Student: A tryptophan sits in a loop at the binding site of this YdhG-like domain-containing protein from Actinomycetes, facing a nanobody's CDR3.

The target is: MAEKPPDSVDEYLAAFPAEERAVLEEIRQTIRRAAPTAVESISYGMPTFSVQGHSLLYFAGWKHHVAVYAIPTMSPALEKELVNFRKAKDTLNFPLTRPMPYDLIDRLTRAVIDLRGSTQR

The starting nanobody is: EVQLVESGGGLVQAGGSLRLFCAASGFTVSSYIMAWLRQAPGKRREWVADILFMGFTDYADSVKDRFTISRDNAKNTVSLQMNSLKPEDTAIYFCARAKKSYPSIYDHDSEDYWYWGQGTQVTVSS

Structure prediction before any mutation:
């Protein structure tokens, strides 16, 4: 029996325990600050940010990490910083057992915006 | 009725490759989180890889860069390409469908998956 997906990011976050919820909320706010023109929504049951109708990124809470999806290979310099978080072609995992690197997430978000802007036609 | 049938297991020498297949019926694989898990003798079942409905993938550290999960939506199958196999990859491999159709606060263990195949044995000799 499948559970109904959340209707909003607020509803999604409310399902998490308080400590994890606070981390996810700060990630949400970090992305909002980095991408002030992005529209926040739920897509595929996950918090989603979009710019001009195109998905920028998705994030989701797992029991022991936060996953960020739709992140392509970044510049060599940034990839060096991401090396321990990169799990697949488009997937980063940030462990909840370590301090969350909000500054890196901010810079990553800005870099994805720049990349999408430079390739947009 | 939901069914998952794994195939493609066998005996292979270290450094070799195998491709596992999972045929699904009773549901559409692209609408759920699909996963491969494995269980070595005397060990707990461990998550190996998953694929989300958008095609996003994730891997356990022990198999990252060696294994690739993929799916064929037309055939309603999920596969696991296993390269550079090591003796520690020896296990029964299971195809599974997650409890939820979206990521949430759940562990990558058997309690987060409702449906399982029968498993296929992979044995890697040194």
């Amino acid at each position: 029996m499948a559970e109904k997906p959340p209707d909003s990011v607020d509803e999604y976050l409310a399902a998490f325990p308080a400590e994890e919820r606070a981390v996810l909320e700060e990630i949400r706010q970090t992305i909002r600050r980095a991408a002030p023109t992005a529209v926040e929504s739920i897509s595929y049951g996950m918090p989603t940010f979009s710019v001009q109708g195109h998905s920028l990124l998705y994030f989701a809470g797992w029991k022991h990490h936060v996953a960020v999806y739709a992140i392509p290979t970044m510049s060599p310099a940034l990839e060096k910083e991401l090396v321990n978080f990169r799990k697949a072609k488009d997937t980063l995992n940030f462990p909840l057992t370590r301090p969350m690197p909000y500054d890196l997430i901010d810079r990553l978000t800005r870099a994805v915006i720049d990349l999408r802007g430079s390739t947009q036609r | 009725e939901v069914q998952l049938v794994e195939s493609g297991g066998g005996l292979v020498q270290a450094g070799g490759s195998l491709r596992l297949f999972c045929a699904a019926s009773g549901f559409t694989v692209s609408s759920y989180i699909m996963a491969w898990l494995r269980q070595a003798p005397g060990k707990r079942r461990e998550w190996v890889a998953d694929i989300l409905f958008m095609g996003f993938t994730d891997y356990a550290d022990s198999v990252k860069d060696r294994f690739t999960i993929s799916r064929d939506n037309a055939k309603n199958t999920v596969s696991l390409q296993m390269n550079s196999l090591k003796p520690e990859d020896t296990a029964i491999y299971f195809c599974a469908r997650a409890k939820k159709s979206y990521p949430s606060i759940y562990d990558h263990d058997s309690e987060d998956y409702w449906y399982w195949g029968q498993g296929t044995q992979v044995t890697v000799s040194s």

How should I read the variants?

Tutor: That tryptophan is target W62; numbering runs sequentially along each chain, without an antibody scheme. Each variant is compared with the template, the best design so far. All structures and changes in binding are predicted, not measured.

Student: Is K100R a downgrade from the starting template?

Tutor: No, it is predicted to be a lateral move. The CDR3 lysine rests against target E3 and forms a salt bridge with it. Arginine keeps the positive charge and the bridge.

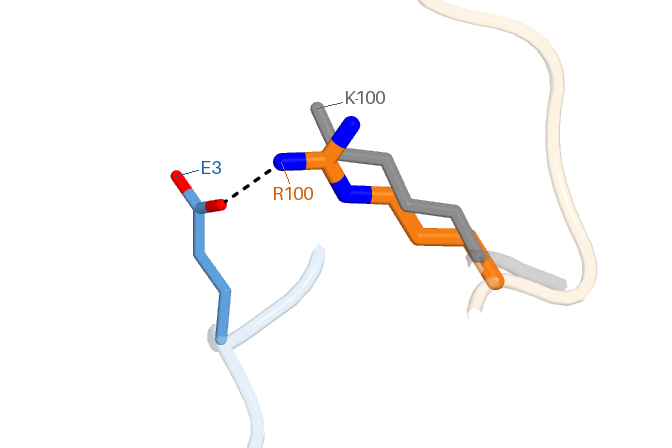
K100R beside target E3, with the old side chain gray, the new one orange and the target blue. Each close-up shows one of several predicted models, with close polar atoms joined by dashes; only those that persist from model to model count as bonds in the text.

Student: Do L52F and D107H together do anything to binding?

Tutor: Yes, they greatly weaken predicted binding. In the template, CDR2's L52 lies against target M46 and Y69, and CDR3's D107 against target K63. The variant cannot be placed reliably. Phenylalanine may be too bulky there, but neither edit is tested alone.

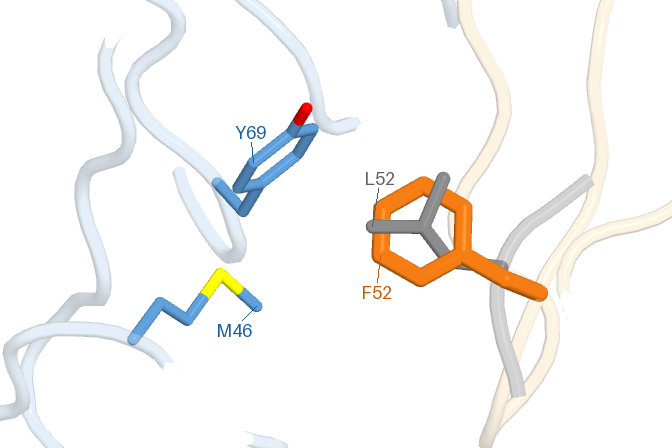
L52F with target M46 and Y69.

Student: Does F56K with Y102W reduce affinity?

Tutor: Yes, predicted affinity falls sharply. Binder F56 normally meets target Y58, Y69, A70 and D90, while binder Y102 meets target P5, P6 and G45. No dependable arrangement emerges for the variant. A charge among aromatic rings, an oversized ring beside the prolines, or both could be responsible.

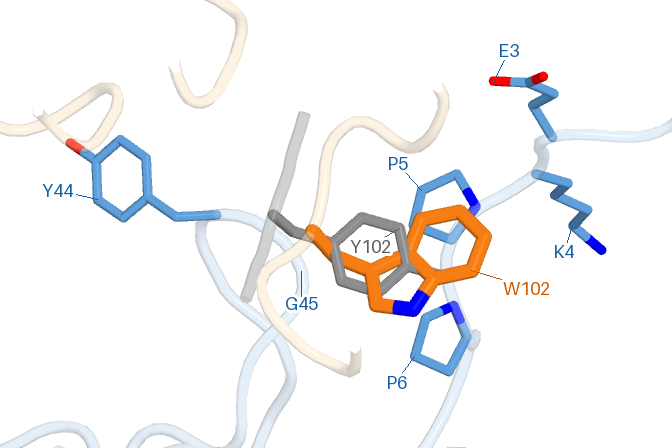
Y102W with target P5, P6, Y44 and G45.

Student: Should D50I with S104W count as a downgrade?

Tutor: Yes, a predicted downgrade. Binder position 50 only grazes target W62 either way. Binder S104 brushes target F16, G61 and W62, whereas tryptophan leans on target A15. Binder L52 also loses target M46, so the added bulk may shift the fit.

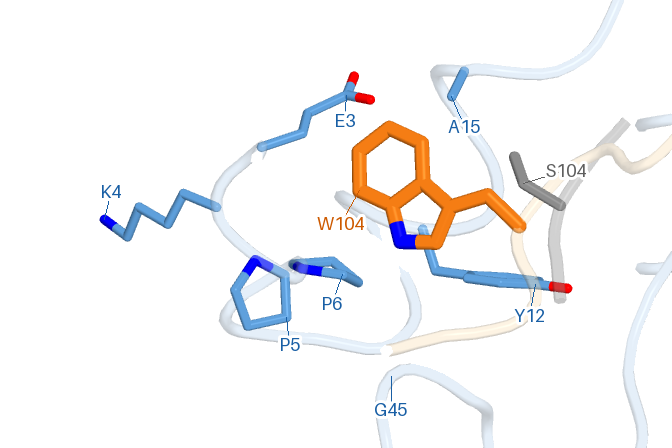
S104W with target Y12, A15 and G45.

Student: Does I105V affect binding at all?

Tutor: Not really, it is computed to be neutral. The shorter CDR3 side chain keeps target F16 and gives up P17, apparently at little cost.

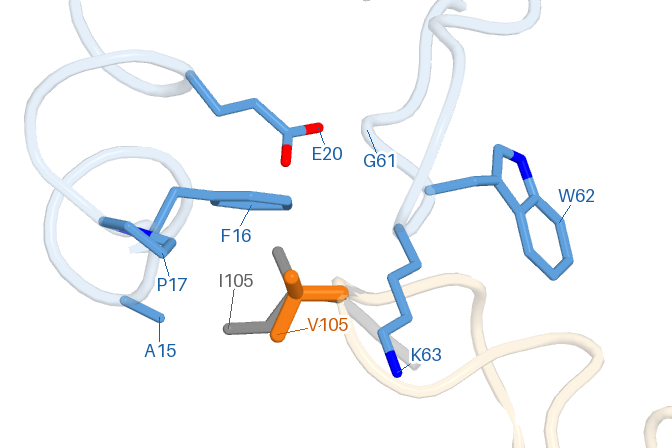
I105V with target F16 and P17.

Student: Do M54F and Y102E lower affinity?

Tutor: Yes, expected affinity drops steeply, and the binder's placement becomes uncertain. Binder M54 ordinarily touches target Y44. Glutamate at 102 removes a ring suited to lying against the target's prolines, a plausible cause, though M54F may contribute.

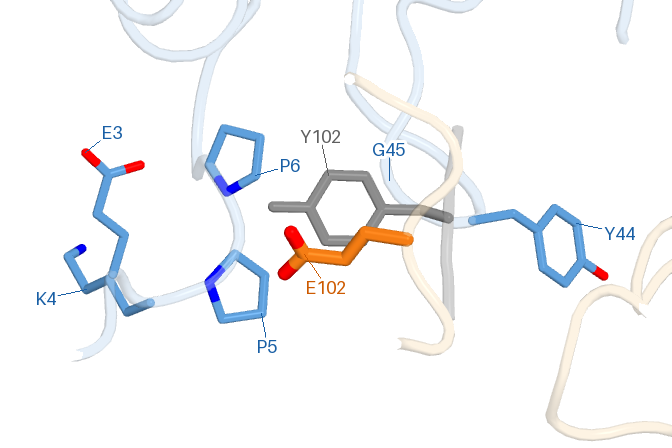
Y102E with target P5, P6 and G45.

Student: Is I105E a step down?

Tutor: No, the prediction is essentially level. Glutamate still reaches target F16 and P17, and its backbone gains a hydrogen bond to that of target G61. Repulsion from nearby target E20 may offset the gain.

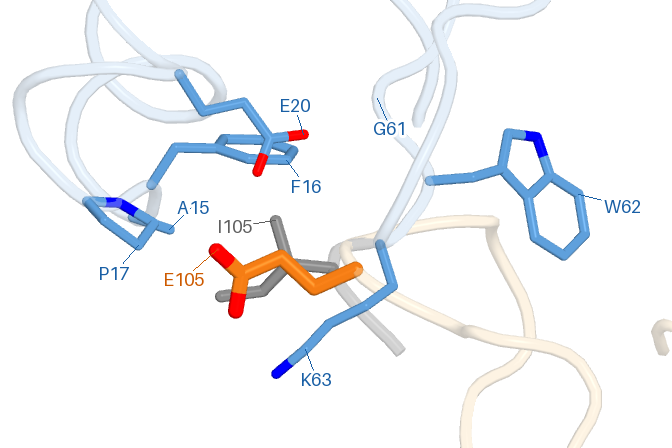
I105E with target F16, P17, E20 and G61.

Student: Do M54P and Y106M change binding?

Tutor: Yes, they greatly strengthen predicted binding, and this variant becomes the template. Proline keeps the contact with target Y44 and may stiffen CDR2. Methionine stays against target W62 and adds a backbone hydrogen bond with target K63. Nearby, binder S104 gains target Y12, binder I105 gains target A15, and binder D107 hydrogen-bonds to target H64. CDR3 seems to settle more closely, but the credit belongs to the pair.

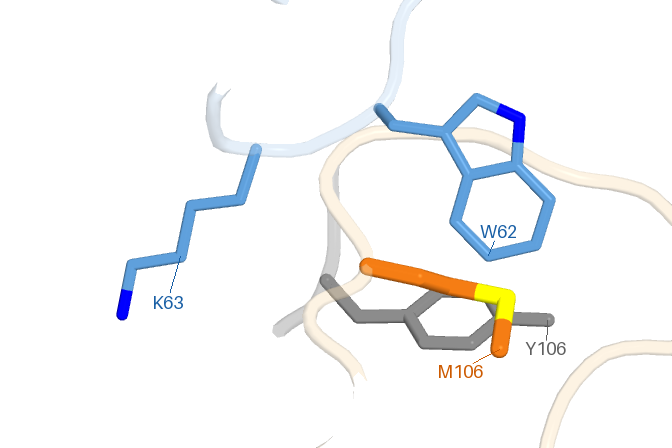
Y106M with target W62 and K63.

Student: Does D50V with K100R reduce affinity?

Tutor: Yes, modelled affinity decreases. Arginine turns a glancing contact with target E3 into a salt bridge, but valine loses the light touch on target W62. Binder Y59 loses its backbone hydrogen bond to target K87, and binder S104 leaves target Y12. Since K100R alone is neutral on the earlier template, suspicion falls on D50V, perhaps through loop support.

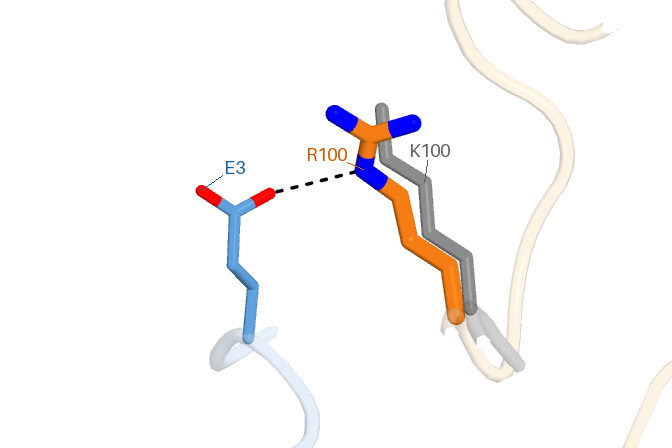
K100R with target E3.

Student: Would Y102R be a downgrade?

Tutor: Yes, a large one by prediction. Arginine forms a salt bridge with target E3 and keeps P6 and G45, but loses P5 and Y12. Binder P103 and S104 also part from target M46 and Y12, respectively. This single edit suggests that a charge pair cannot replace the tyrosine's fit.

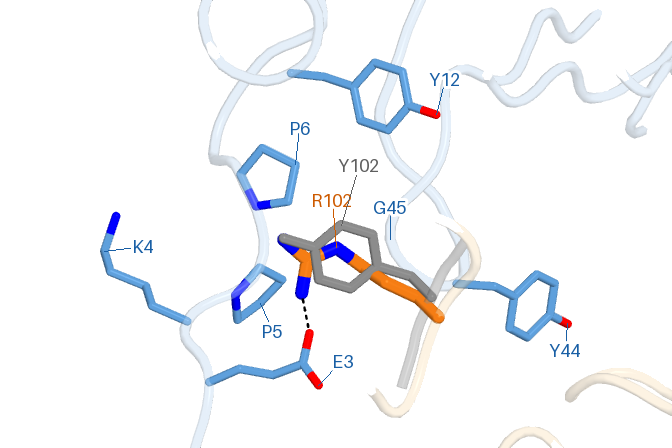
Y102R with target E3, P5, P6, Y12 and G45.

Student: Does I105Y do anything to binding?

Tutor: Yes, it strengthens computed binding and joins the template. Tyrosine gives up target A15, keeps F16 and the G61 backbone bond, and reaches P17, E20 and K63. A ring with a polar tip plausibly suits this greasy patch with its charged rim.

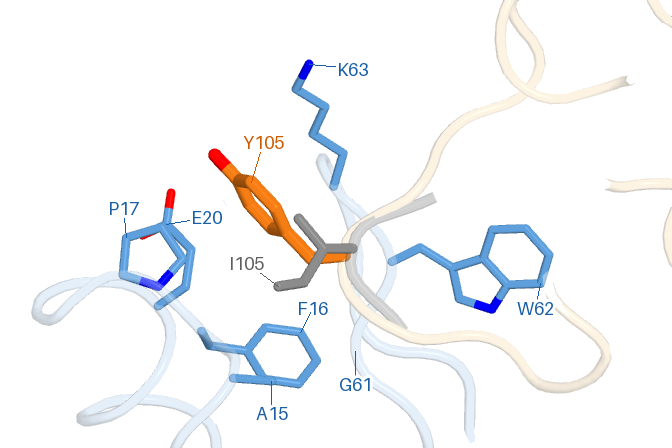
I105Y with target F16, P17, E20 and K63.

Student: Do Y32F and K99N cost affinity?

Tutor: No, predicted affinity holds steady, so the template stays. In CDR1, phenylalanine picks up target A2 where tyrosine has no lasting partner. In CDR3, both lysine and asparagine merely skim the target's N-terminal end.

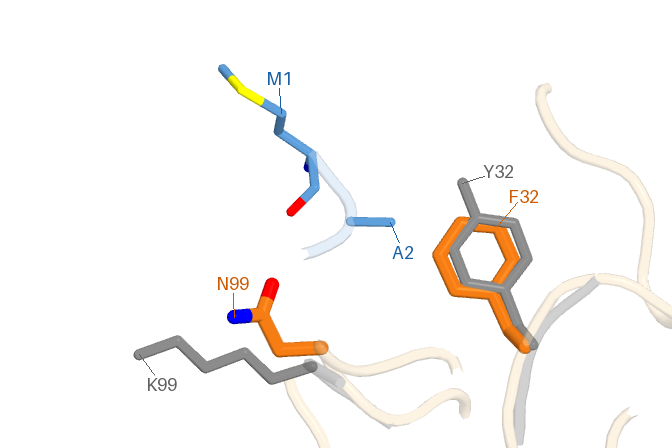
Y32F and K99N with target M1 and A2.

Student: Is Y59V with Y102K a step backward?

Tutor: Yes, a large predicted step backward. Valine loses the backbone bond to target K87 and the contact with A88. Lysine lies against target Y44 and G45, abandoning E3, P5, P6 and Y12. That echoes Y102R, although both edits may hurt.

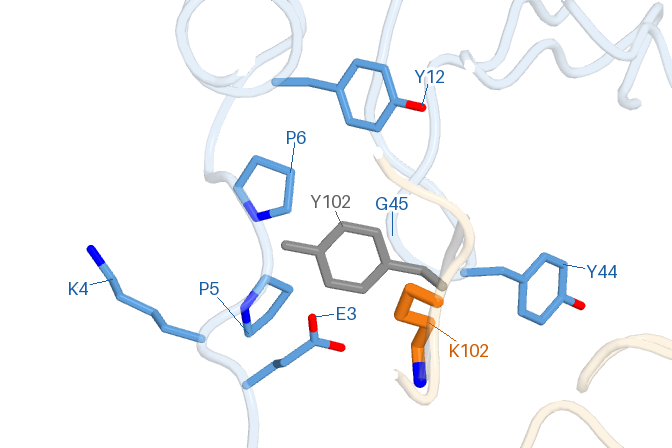
Y102K with target P5, P6, Y12, Y44 and G45.

Student: Do F56V and Y59L alter binding?

Tutor: Yes, they are expected to weaken it. Binder F56 spans target M46, Y58, Y69 and A70, while valine reaches only Y69. Leucine keeps the backbone bond to target K87 but loses A88. Binder T57 and D58 lose their hydrogen bonds to target T91 and N93. New contacts from binder F53 to target M46 and Y69 apparently fail to compensate.

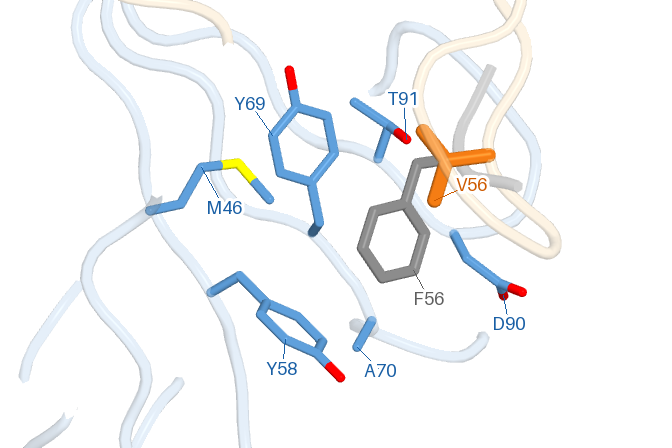
F56V with target M46, Y58, Y69 and A70.

Student: Do H108R and W114Q reduce affinity?

Tutor: No, predicted affinity increases, and both CDR3 edits enter the template. Arginine lies against target W62, as histidine does, possibly adding attraction between its positive charge and the ring. Glutamine just brushes target M1, where the binder's tryptophan has no stable contact. These small contact changes do not settle which edit helps.

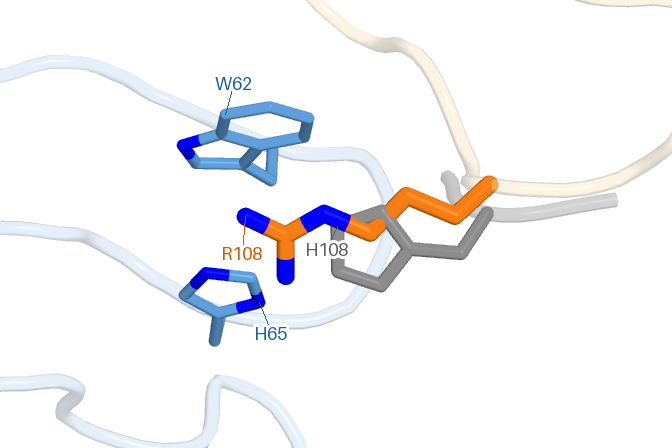
H108R with target W62 and H65.

Student: Which design comes out best overall?

Tutor: The one carrying M54P, I105Y, Y106M, H108R and W114Q, predicted to bind far better than the start, with a confidently modelled interface.

Its sequence is: EVQLVESGGGLVQAGGSLRLFCAASGFTVSSYIMAWLRQAPGKRREWVADILFPGFTDYADSVKDRFTISRDNAKNTVSLQMNSLKPEDTAIYFCARAKKSYPSYMDRDSEDYQYWGQGTQVTVSS

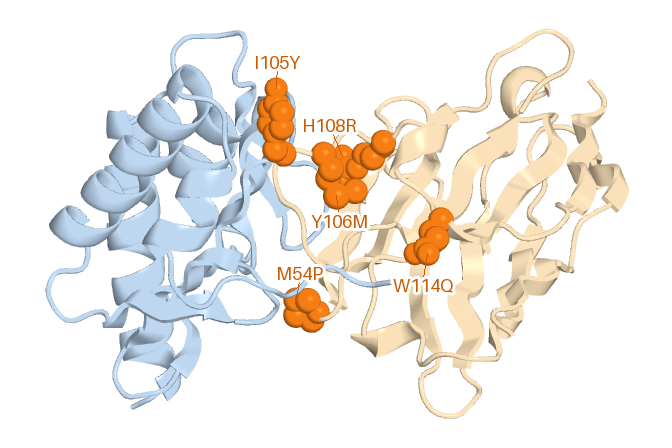
The final complex, with the target pale blue, the binder pale orange and side chains that differ from the start as orange spheres.

Student: What does this target want from a binder?

Tutor: In CDR3, the predictions favor tyrosine at 102 against target P5, P6 and Y12. Binder position 105 tolerates valine or glutamate but prefers tyrosine. Around target W62, the favored design places P103, M106 and R108, though the latter two are supported only by paired edits.

In CDR2, the predictions favor L52 and aromatic F56 against target M46 and Y69, P54 beside target Y44, and hydrogen bonds from binder 57–59 to target T91, N93 and K87. That evidence also comes from pairs.

Above all, they argue against a charged replacement for binder Y102. More tentatively, avoid enlarging binder L52, removing the F56 ring, or making D50 hydrophobic, even though it hardly meets the target.